# Substitutions in a nanobody against a MULE transposase domain-containing protein

The target is a MULE transposase domain-containing protein from Bacteroidota, possibly just one domain of it.

Target sequence: MQKITVQELVEYTRKTSEKTKSNFAHKIKTRVPKEKQETDDDGSGGDYWITSTSCIYNVIKNNSGSFYEGKIDDLLKKIEATELKKIKSMHSRNIEILSSFKDFNHEDIRPVKVLKFEKVQKVHKIYPIDNFPLYLNPNLVFTFEENGKMQIGAIWLVAKIDGFRKTELGMFCELLYRFLVKNYSDNYQISEKFCTAVDTFGAQSITYAEMLAVNMPFLIKKTIDDIKA

Starting nanobody: QVQLQESGGGLVQPGGSLRLSCAASGFTSSSGFMGWVRQAPGEGREWVSAIVLRGGYTYYADSVKGRFTIARDNVKNTLYLLMDSLKSDDTAVYYCARSSPFEGFLDVDADYWGQGTQVTVSS

Folding the sequences together gives this model.
Amino acid sequence: MQKITVQELVEYTRKTSEKTKSNFAHKIKTRVPKEKQETDDDGSGGDYWITSTSCIYNVIKNNSGSFYEGKIDDLLKKIEATELKKIKSMHSRNIEILSSFKDFNHEDIRPVKVLKFEKVQKVHKIYPIDNFPLYLNPNLVFTFEENGKMQIGAIWLVAKIDGFRKTELGMFCELLYRFLVKNYSDNYQISEKFCTAVDTFGAQSITYAEMLAVNMPFLIKKTIDDIKA
Amino acid sequence: QVQLQESGGGLVQPGGSLRLSCAASGFTSSSGFMGWVRQAPGEGREWVSAIVLRGGYTYYADSVKGRFTIARDNVKNTLYLLMDSLKSDDTAVYYCARSSPFEGFLDVDADYWGQGTQVTVSS
């Protein structure tokens, strides 16, 4: 079975008819590997969100919100420099994301002092649940000290047109937490407070601690069970 | 129904000031951008100023920077253009416009338009 993304699980849950659900589930279970292009290393070519995701990543990593307006100005220049409507639309969507992040509280999703940013090994980017190989690629994995204990947290930036519902964003956060437990719990305490999925289009986030506090449903296993039936 | 209704235009001497208002109604989304497009007789349309509705980033054309200020009152759903130090070259019909960012920021074919308000700067 080919690797499956949390975005595909969300897409499944958004299907409104049993026929479209069944067709999508069949496609996931029966699709064949595509040959990897020589230039494809970890992303899709033409990432629609790459400029805003990179800016937000750098703001969070450096704990500094001062970069947003400068990046928006750069995108405006790119819009003026092209006649292609598709490229103008792409940059305009990234401008809206960056504008909305001016007021986003970055201090709630990372600790003040990070000791190390960890590089995620390729083998750890697949998380199997019931033989379903779930893919994840967290943007930041970081260690810090709190109350005399070495801890680890992570941030996963995700984007979709019109954003995600809170429970959908929770699916990303659930998998992120499972990933941290599986790969780092031998050496670190896993931070529920700093295990965060960020919806960049919607300018919102959810931490694992918040999921527990509001009793949010953990939907990954249920969604996989529905796909298998 | 989405509607945009402008007011505040008129005749003013060079160096004078005006405030344009745009009452917006019928919008269900907080996404997109709004602003002001002007058109002088015999000329093309020009975005003068715009605001990104989420987060409030503001754009100004070079010809009006430092003289015009765009502002939004979210409670009244009203967009303003404060025009200071007016010049004869500012004479135009001013339109309130709104678009989704998915159709292109500053595209002259905006999704929604008001009726326009005349601004005339003459001694």
């Amino acid at each position: 079975m080919q690797k499956i993304t949390v975005q595909e699980l969300v897409e499944y849950t958004r299907k409104t008819s049993e026929k479209t659900k069944s067709n999508f589930a069949h496609k996931i279970k029966t699709r064949v590997p595509k040959e990897k292009q020589e230039t494809d290393d970890d992303g899709s070519g033409g990432d629609y969100w790459i400029t805003s995701t990179s800016c937000i990543y750098n703001v969070i990593k450096n704990n500094s919100g001062s970069f947003y307006e400068g990046k928006i100005d750069d995108l405006l220049k790119k819009i003026e420099a092209t006649e292609l409507k598709k490229i103008k639309s792409m940059h305009s969507r990234n401008i809206e994301i960056l504008s909305s992040f001016k007021d986003f509280n970055h201090e709630d999703i990372r600790p003040v002092k990070v000791l190390k940013f960890e590089k995620v090994q390729k083998v750890h980017k697949i998380y199997p649940i019931d033989n379903f190989p779930l893919y994840l690629n967290p943007n930041l994995v970081f260690t810090f000290e709190e109350n005399g204990k070495m801890q680890i947290g992570a941030i996963w930036l995700v984007a979709k047109i019109d954003g995600f519902r809170k429970t959908e964003l929770g699916m990303f956060c659930e998998l992120l937490y499972r990933f941290l437990v599986k790969n780092y719990s031998d050496n670190y305490q896993i931070s529920e407070k700093f295990c965060t999925a960020v919806d960049t289009f919607g300018a919102q986030s959810i931490t694992y601690a918040e999921m527990l506090a509001v009793n949010m449903p953990f939907l990954i296993k249920k969604t996989i069970d529905d796909i298998k039936a | 129904q989405v509607q945009l209704q402008e007011s505040g235009g008129g005749l003013v001497q060079p160096g004078g000031s005006l405030r344009l208002s745009c009452a917006a109604s019928g919008f269900t989304s907080s996404s997109g951008f709004m602003g002001w497009v002007r058109q002088a007789p015999g000329e093309g349309r020009e975005w003068v100023s715009a605001i990104v509705l989420r987060g409030g980033y503001t754009y100004y054309a070079d010809s009006v920077k430092g003289r015009f200020t765009i502002a939004r009152d979210n409670v009244k759903n009203t967009l303003y253009l404060l025009m200071d130090s007016l010049k004869s070259d500012d004479t135009a019909v001013y339109y309130c416009a709104r678009s989704s960012p998915f159709e292109g920021f500053l595209d002259v074919d905006a999704d929604y338009w008001g009726q326009g308000t005349q601004v005339t700067v003459s001694s």

All structures and binding outcomes here are computed predictions, with no measurements behind them.

## CDR2 and its neighbouring loops

Does the mutant with lysine in place of Gly55 and isoleucine in place of Glu103 enhance the nanobody's binding? No, predicted binding falls sharply, and the starting design remains the incumbent, the best so far.

The backbone of CDR2's Gly55 originally hydrogen-bonds to target Lys102, while CDR3's Glu103 forms a salt bridge with target Lys85. The mutant cannot be placed reliably on the target. A new lysine near target Lys102 might be repelled, but either substitution could be responsible.

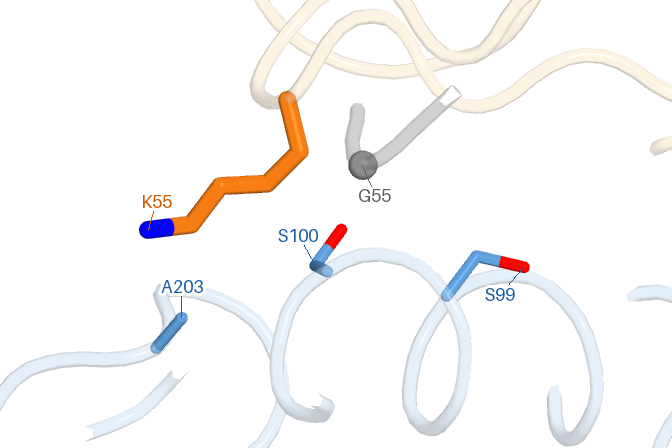
Lysine (orange) replaces binder Gly55 (gray), with target Ser99, Ser100 and Ala203 in blue. Dashes in these pictures mark polar contacts in a single prediction; the text goes by what most predictions agree on, which may be fewer bonds.

Do arginine in place of Ser31 and serine in place of Gly56 improve complementarity at the interface? Yes, modelled binding improves greatly, and this mutant becomes the incumbent.

In CDR1, Ser31's hydrogen bond to target Glu96 becomes a salt bridge, and the longer arginine also lies against target Phe201 and bonds to its backbone. In CDR2, Gly56 only grazes the target, whereas Ser56 hydrogen-bonds to target Ser99, Lys102 and Asp103. Binder Arg54 also gains contacts with target Ser100 and Ala203. Both substitutions plausibly help, though their shares cannot be separated.

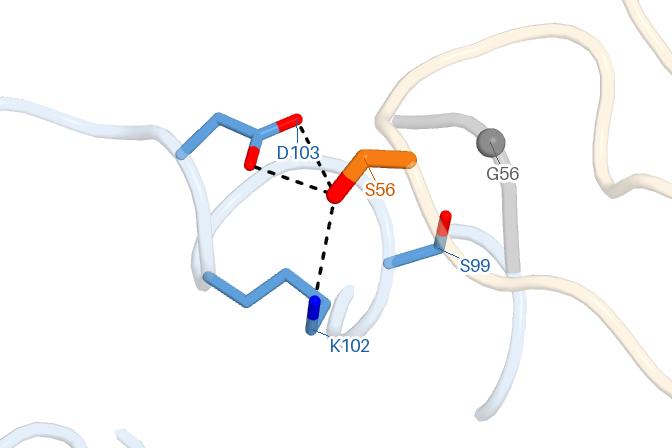
Serine replaces binder Gly56, shown with target Ser99, Lys102 and Asp103.

True or false: the mutant with alanine in place of Gly55 and serine in place of Glu103 binds about as well as the incumbent? False; it is predicted to bind better, and both substitutions are carried forward.

Ala55, like the glycine, scarcely meets the target. Ser103 trades the salt bridge with target Lys85 for a backbone hydrogen bond to target Ser89. Binder Phe33 now rests on target Ile95 and Glu96, and framework Trp47 on target Leu76, while binder Arg54 loses some contacts. The gain may therefore come from the whole interface settling differently.

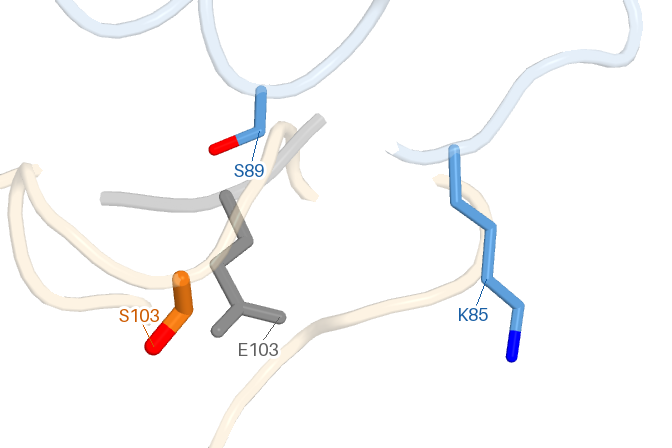
Serine replaces binder Glu103, shown with target Lys85 and Ser89.

## Around target Glu96, Ser99 and Phe201

Would the mutant with glutamate in place of Tyr57 and arginine in place of Pro101 bind more tightly or more loosely than the incumbent? Far more loosely, according to the prediction.

In the incumbent, CDR2's Tyr57 lies across target Ser99, Lys102 and Asp103, hydrogen-bonding to the last, and CDR3's Pro101 sits against target Glu96. No dependable complex emerges for the mutant. Glutamate could be repelled by that aspartate, and arginine may fit poorly where compact proline sits.

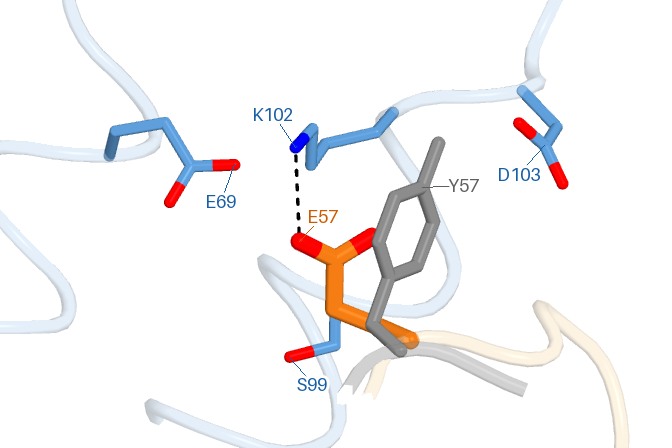
Glutamate replaces binder Tyr57, shown with target Glu69, Ser99, Lys102 and Asp103.

In your view, is phenylalanine in place of Arg31, with valine in place of Phe102, a gain or a loss? Seemingly a large loss in computed binding.

Phe31 touches target Asp162, Phe201 and Gly202 but cannot reproduce arginine's salt bridge or side-chain hydrogen bond. In CDR3, the smaller Val102 still reaches target Ile161 but gives up target Phe201 and the backbone bond to Ser89. Contacts elsewhere are both gained and lost. Nonpolar contact at position 31 seems a poor exchange for charge pairing, though the valine may also cost.

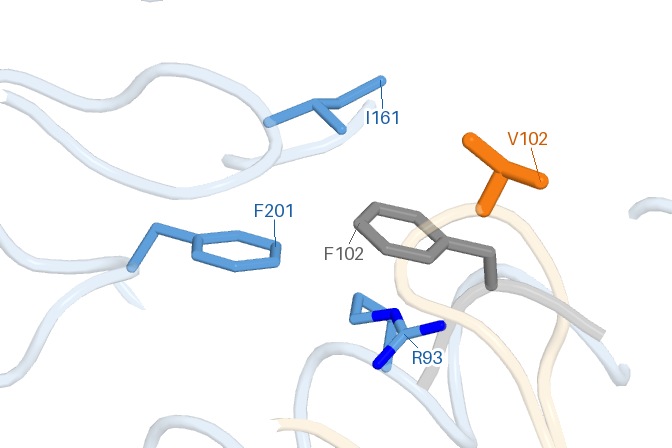
Valine replaces binder Phe102, shown with target Arg93, Ile161 and Phe201.

A quick check on serine in place of Arg54 and arginine in place of Tyr59: gain, loss or wash? A large predicted loss.

Both positions are in CDR2. Arg54 pairs with target Glu96 and hydrogen-bonds to target Ser100 and the backbones of Phe201 and Gly202. Tyr59 covers target Ile72 and Leu76 and bonds to Ser99. The mutant's position is uncertain, but serine is presumably too short for arginine's network, and a charge may suit the hydrophobic patch poorly.

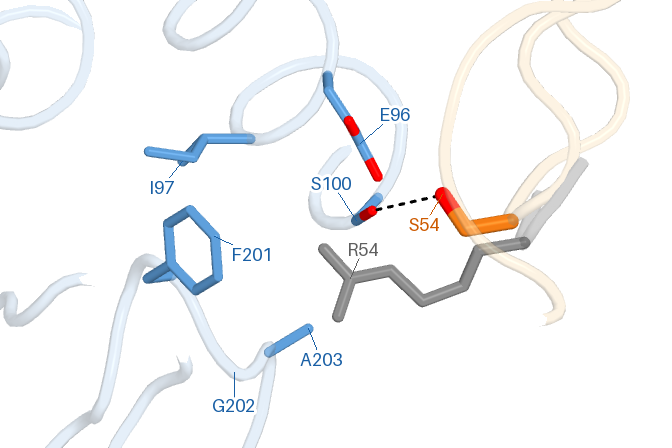
Serine replaces binder Arg54, shown with target Glu96, Ser100, Phe201 and Gly202.

Do methionine in place of Arg31 and glutamine in place of Tyr57 enhance binding? No, expected binding is greatly reduced.

The mutant has no trustworthy bound arrangement, so only the old contacts offer clues. Methionine is long but lacks the charge to pair with target Glu96. Glutamine can hydrogen-bond but has no ring to spread over target Ser99, Lys102 and Asp103.

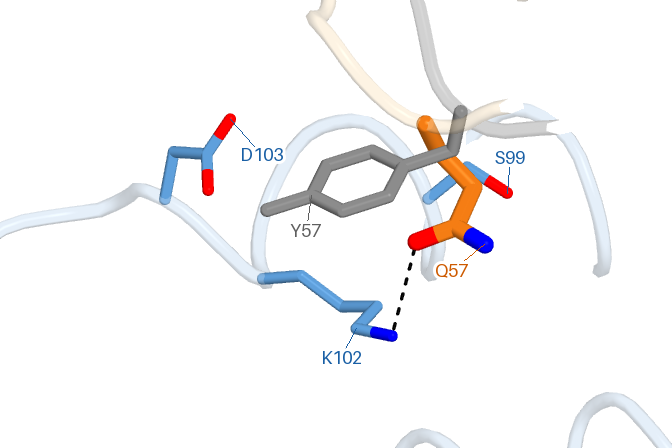
Glutamine replaces binder Tyr57, shown with target Ser99, Lys102 and Asp103.

Does the fit improve with phenylalanine in place of Arg31 and histidine in place of Tyr57? No, predicted binding is much worse.

His57 stays against target Ser99 and Lys102 but shifts its hydrogen bond from target Asp103 to Lys102. Phe31 again forfeits the salt bridge. Both Phe31 mutants also separate binder Phe33 from target Ser92 and binder Trp47 from target Glu80, which casts suspicion on their shared substitution without isolating it.

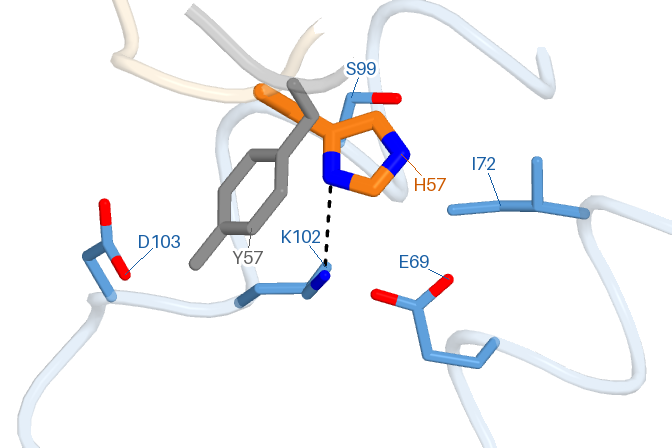
Histidine replaces binder Tyr57, shown with target Glu69, Ile72, Ser99, Lys102 and Asp103.

True or false: lysine in place of Arg31 and arginine in place of Gly32 leave binding about equal to the incumbent's? False; the mutant is computed to bind far worse.

Lysine keeps the charge but lacks the branched, flat head that probably helps arginine engage target Glu96 and Phe201 together. Gly32 bonds through its backbone to that same glutamate, so there may be no room for a large side chain. Without a reliable model of the mutant, both ideas remain tentative.

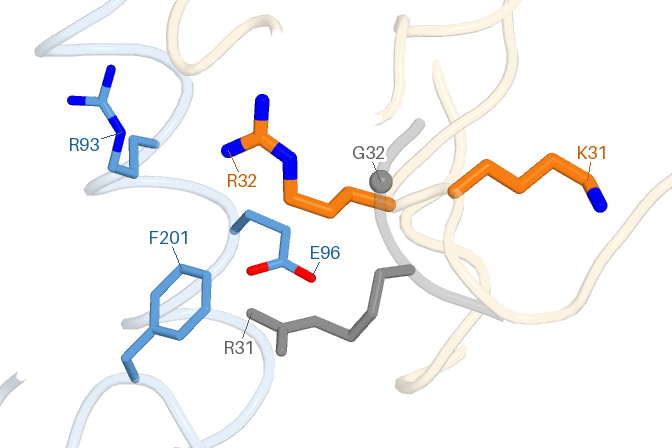
Lysine and arginine replace binder Arg31 and Gly32, with the mutant overlaid on the incumbent's pose beside target Arg93, Glu96 and Phe201.

## CDR3 and CDR1 along the helical face

Would you expect tighter or looser binding with phenylalanine in place of Pro101 and leucine in place of Phe105? Much looser binding is predicted.

Pro101 rests on target Glu96, and Phe105 nestles against target Leu76, Ile79 and Ser92. The mutant finds no convincing placement. Losing proline may loosen CDR3, while leucine may cover the largely hydrophobic patch less fully than a ring.

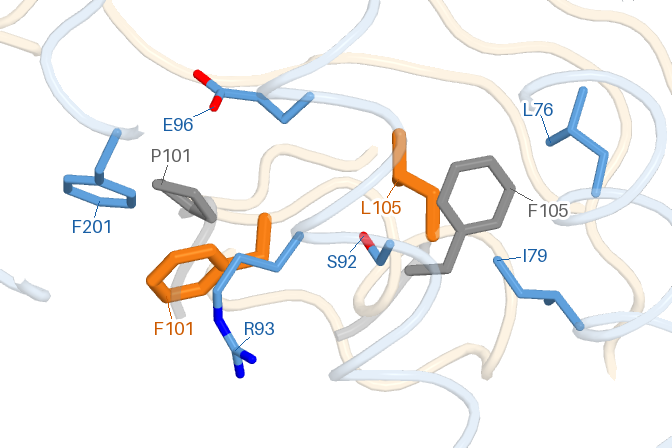
Phenylalanine and leucine replace binder Pro101 and Phe105, with the mutant overlaid on the incumbent's pose beside target Leu76, Ile79, Ser92 and Glu96.

Would you call glutamate in place of Ser103, with proline in place of Gly104, a gain or a loss? Seemingly a loss in modelled binding.

The restored glutamate does not recover its salt bridge, and the position's backbone bond moves from target Ser89 to Arg93. Gly104 makes little contact, whereas Pro104 presses against target Lys85 and Lys88. CDR2 gains contacts too, but binder Phe33 leaves target Ile95, and binder Trp47 loses target Leu76 and its bond to Glu80. A stiffer loop may shift the nanobody unfavorably.

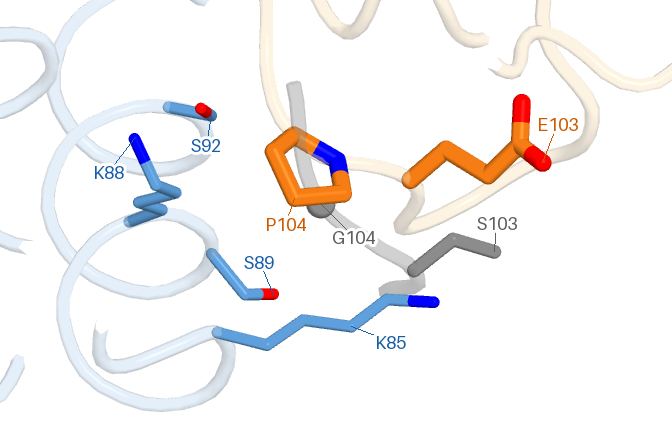
Glutamate and proline replace binder Ser103 and Gly104, shown with target Lys85, Lys88, Ser89 and Ser92.

Isoleucine in place of Arg31 and serine in place of Phe102: gain, loss or wash? A heavy predicted loss.

The mutant's contacts cannot be assigned with confidence. Isoleucine cannot form a salt bridge with target Glu96, and serine lacks the ring that meets target Ile161 and Phe201, so each could contribute.

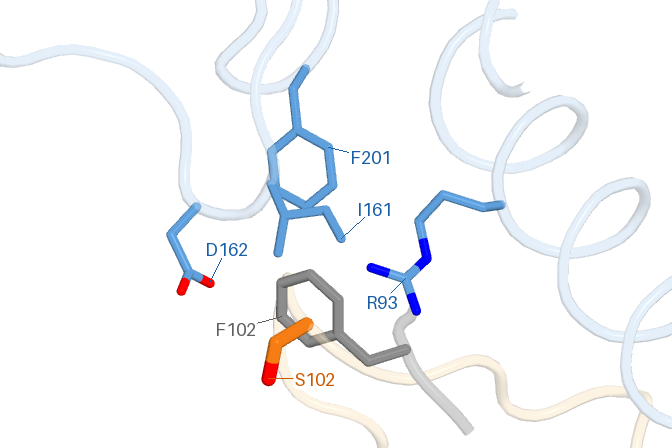
Serine replaces binder Phe102, shown with target Arg93, Ile161, Asp162 and Phe201.

Does the mutant with arginine in place of Pro101 and threonine in place of Asp109 enhance binding? No, computed binding drops steeply.

Despite its charge, Arg101 does not pair with target Glu96, proline's former partner, and only brushes target Ser89 and Ser92. Neutral Thr109 loses the salt bridge to target Lys85 and hardly reaches it. Binder Phe102 also loses its bond to target Ser89, suggesting that CDR3 sits less snugly.

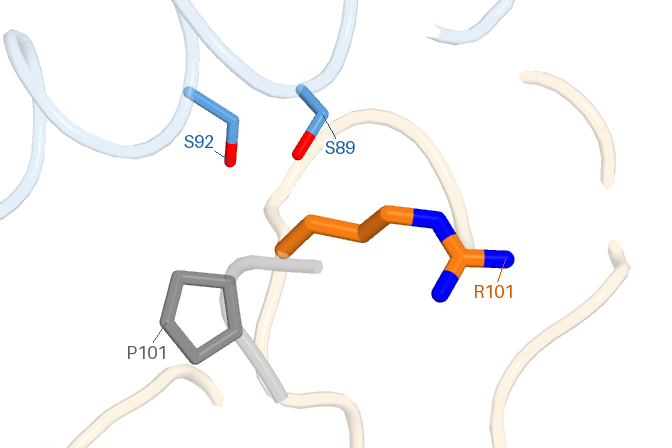
Arginine replaces binder Pro101, with the incumbent overlaid on the mutant's pose beside target Ser89 and Ser92.

Do serine in place of Arg31 and glutamate in place of Asp109 improve complementarity? No, predicted binding worsens greatly.

No credible complex is obtained. Returning to serine removes a charged partner for target Glu96, while glutamate keeps its charge but may be too long for the existing pairing with target Lys85. The starting design does dock with Ser31, so the reversion may not explain everything.

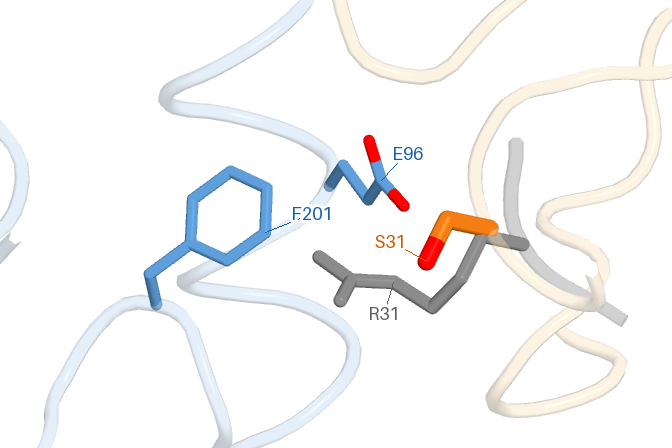
Serine replaces binder Arg31, shown with target Glu96 and Phe201.

## The interface as a whole

The best design carries Arg31, Ala55, Ser56 and Ser103. It is predicted to bind far better than the start, with moderate confidence in its modelled interface.

Its sequence: QVQLQESGGGLVQPGGSLRLSCAASGFTSSRGFMGWVRQAPGEGREWVSAIVLRASYTYYADSVKGRFTIARDNVKNTLYLLMDSLKSDDTAVYYCARSSPFSGFLDVDADYWGQGTQVTVSS

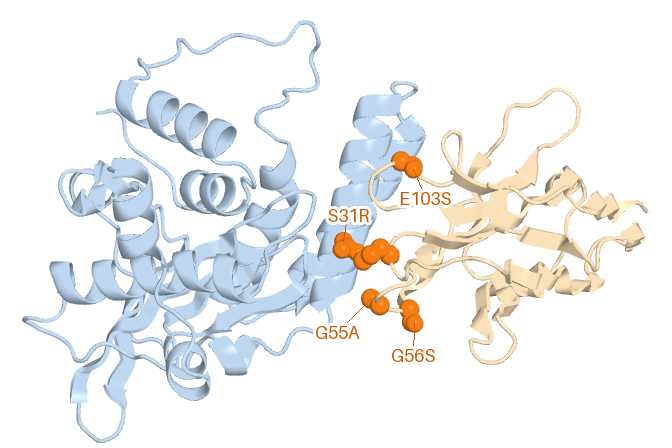
The final complex shows the target in pale blue and the binder in pale orange, with substituted side chains as orange spheres.

The predictions favor arginines at binder positions 31 and 54, each linking target Glu96 to the backbone around Phe201. They also favor aromatic binder residues: Trp47, Tyr59 and Phe105 around target Leu76, Phe33 on target Ile95, Phe102 on target Ile161 and Phe201, and Tyr57 beside target Asp103. Binder Asp107 and Asp109 supply negative partners for target Lys88 and Lys85, respectively.

Compact residues appear to suit the intervening binder positions, as with Gly32, Ala55, Ser56, Pro101, Ser103 and Gly104. The predictions disfavor mutants that replace either arginine, shrink the aromatic residues tested, or add bulk at positions 32, 55 or 101. Because every mutant carries two substitutions, these preferences for individual positions remain inferences.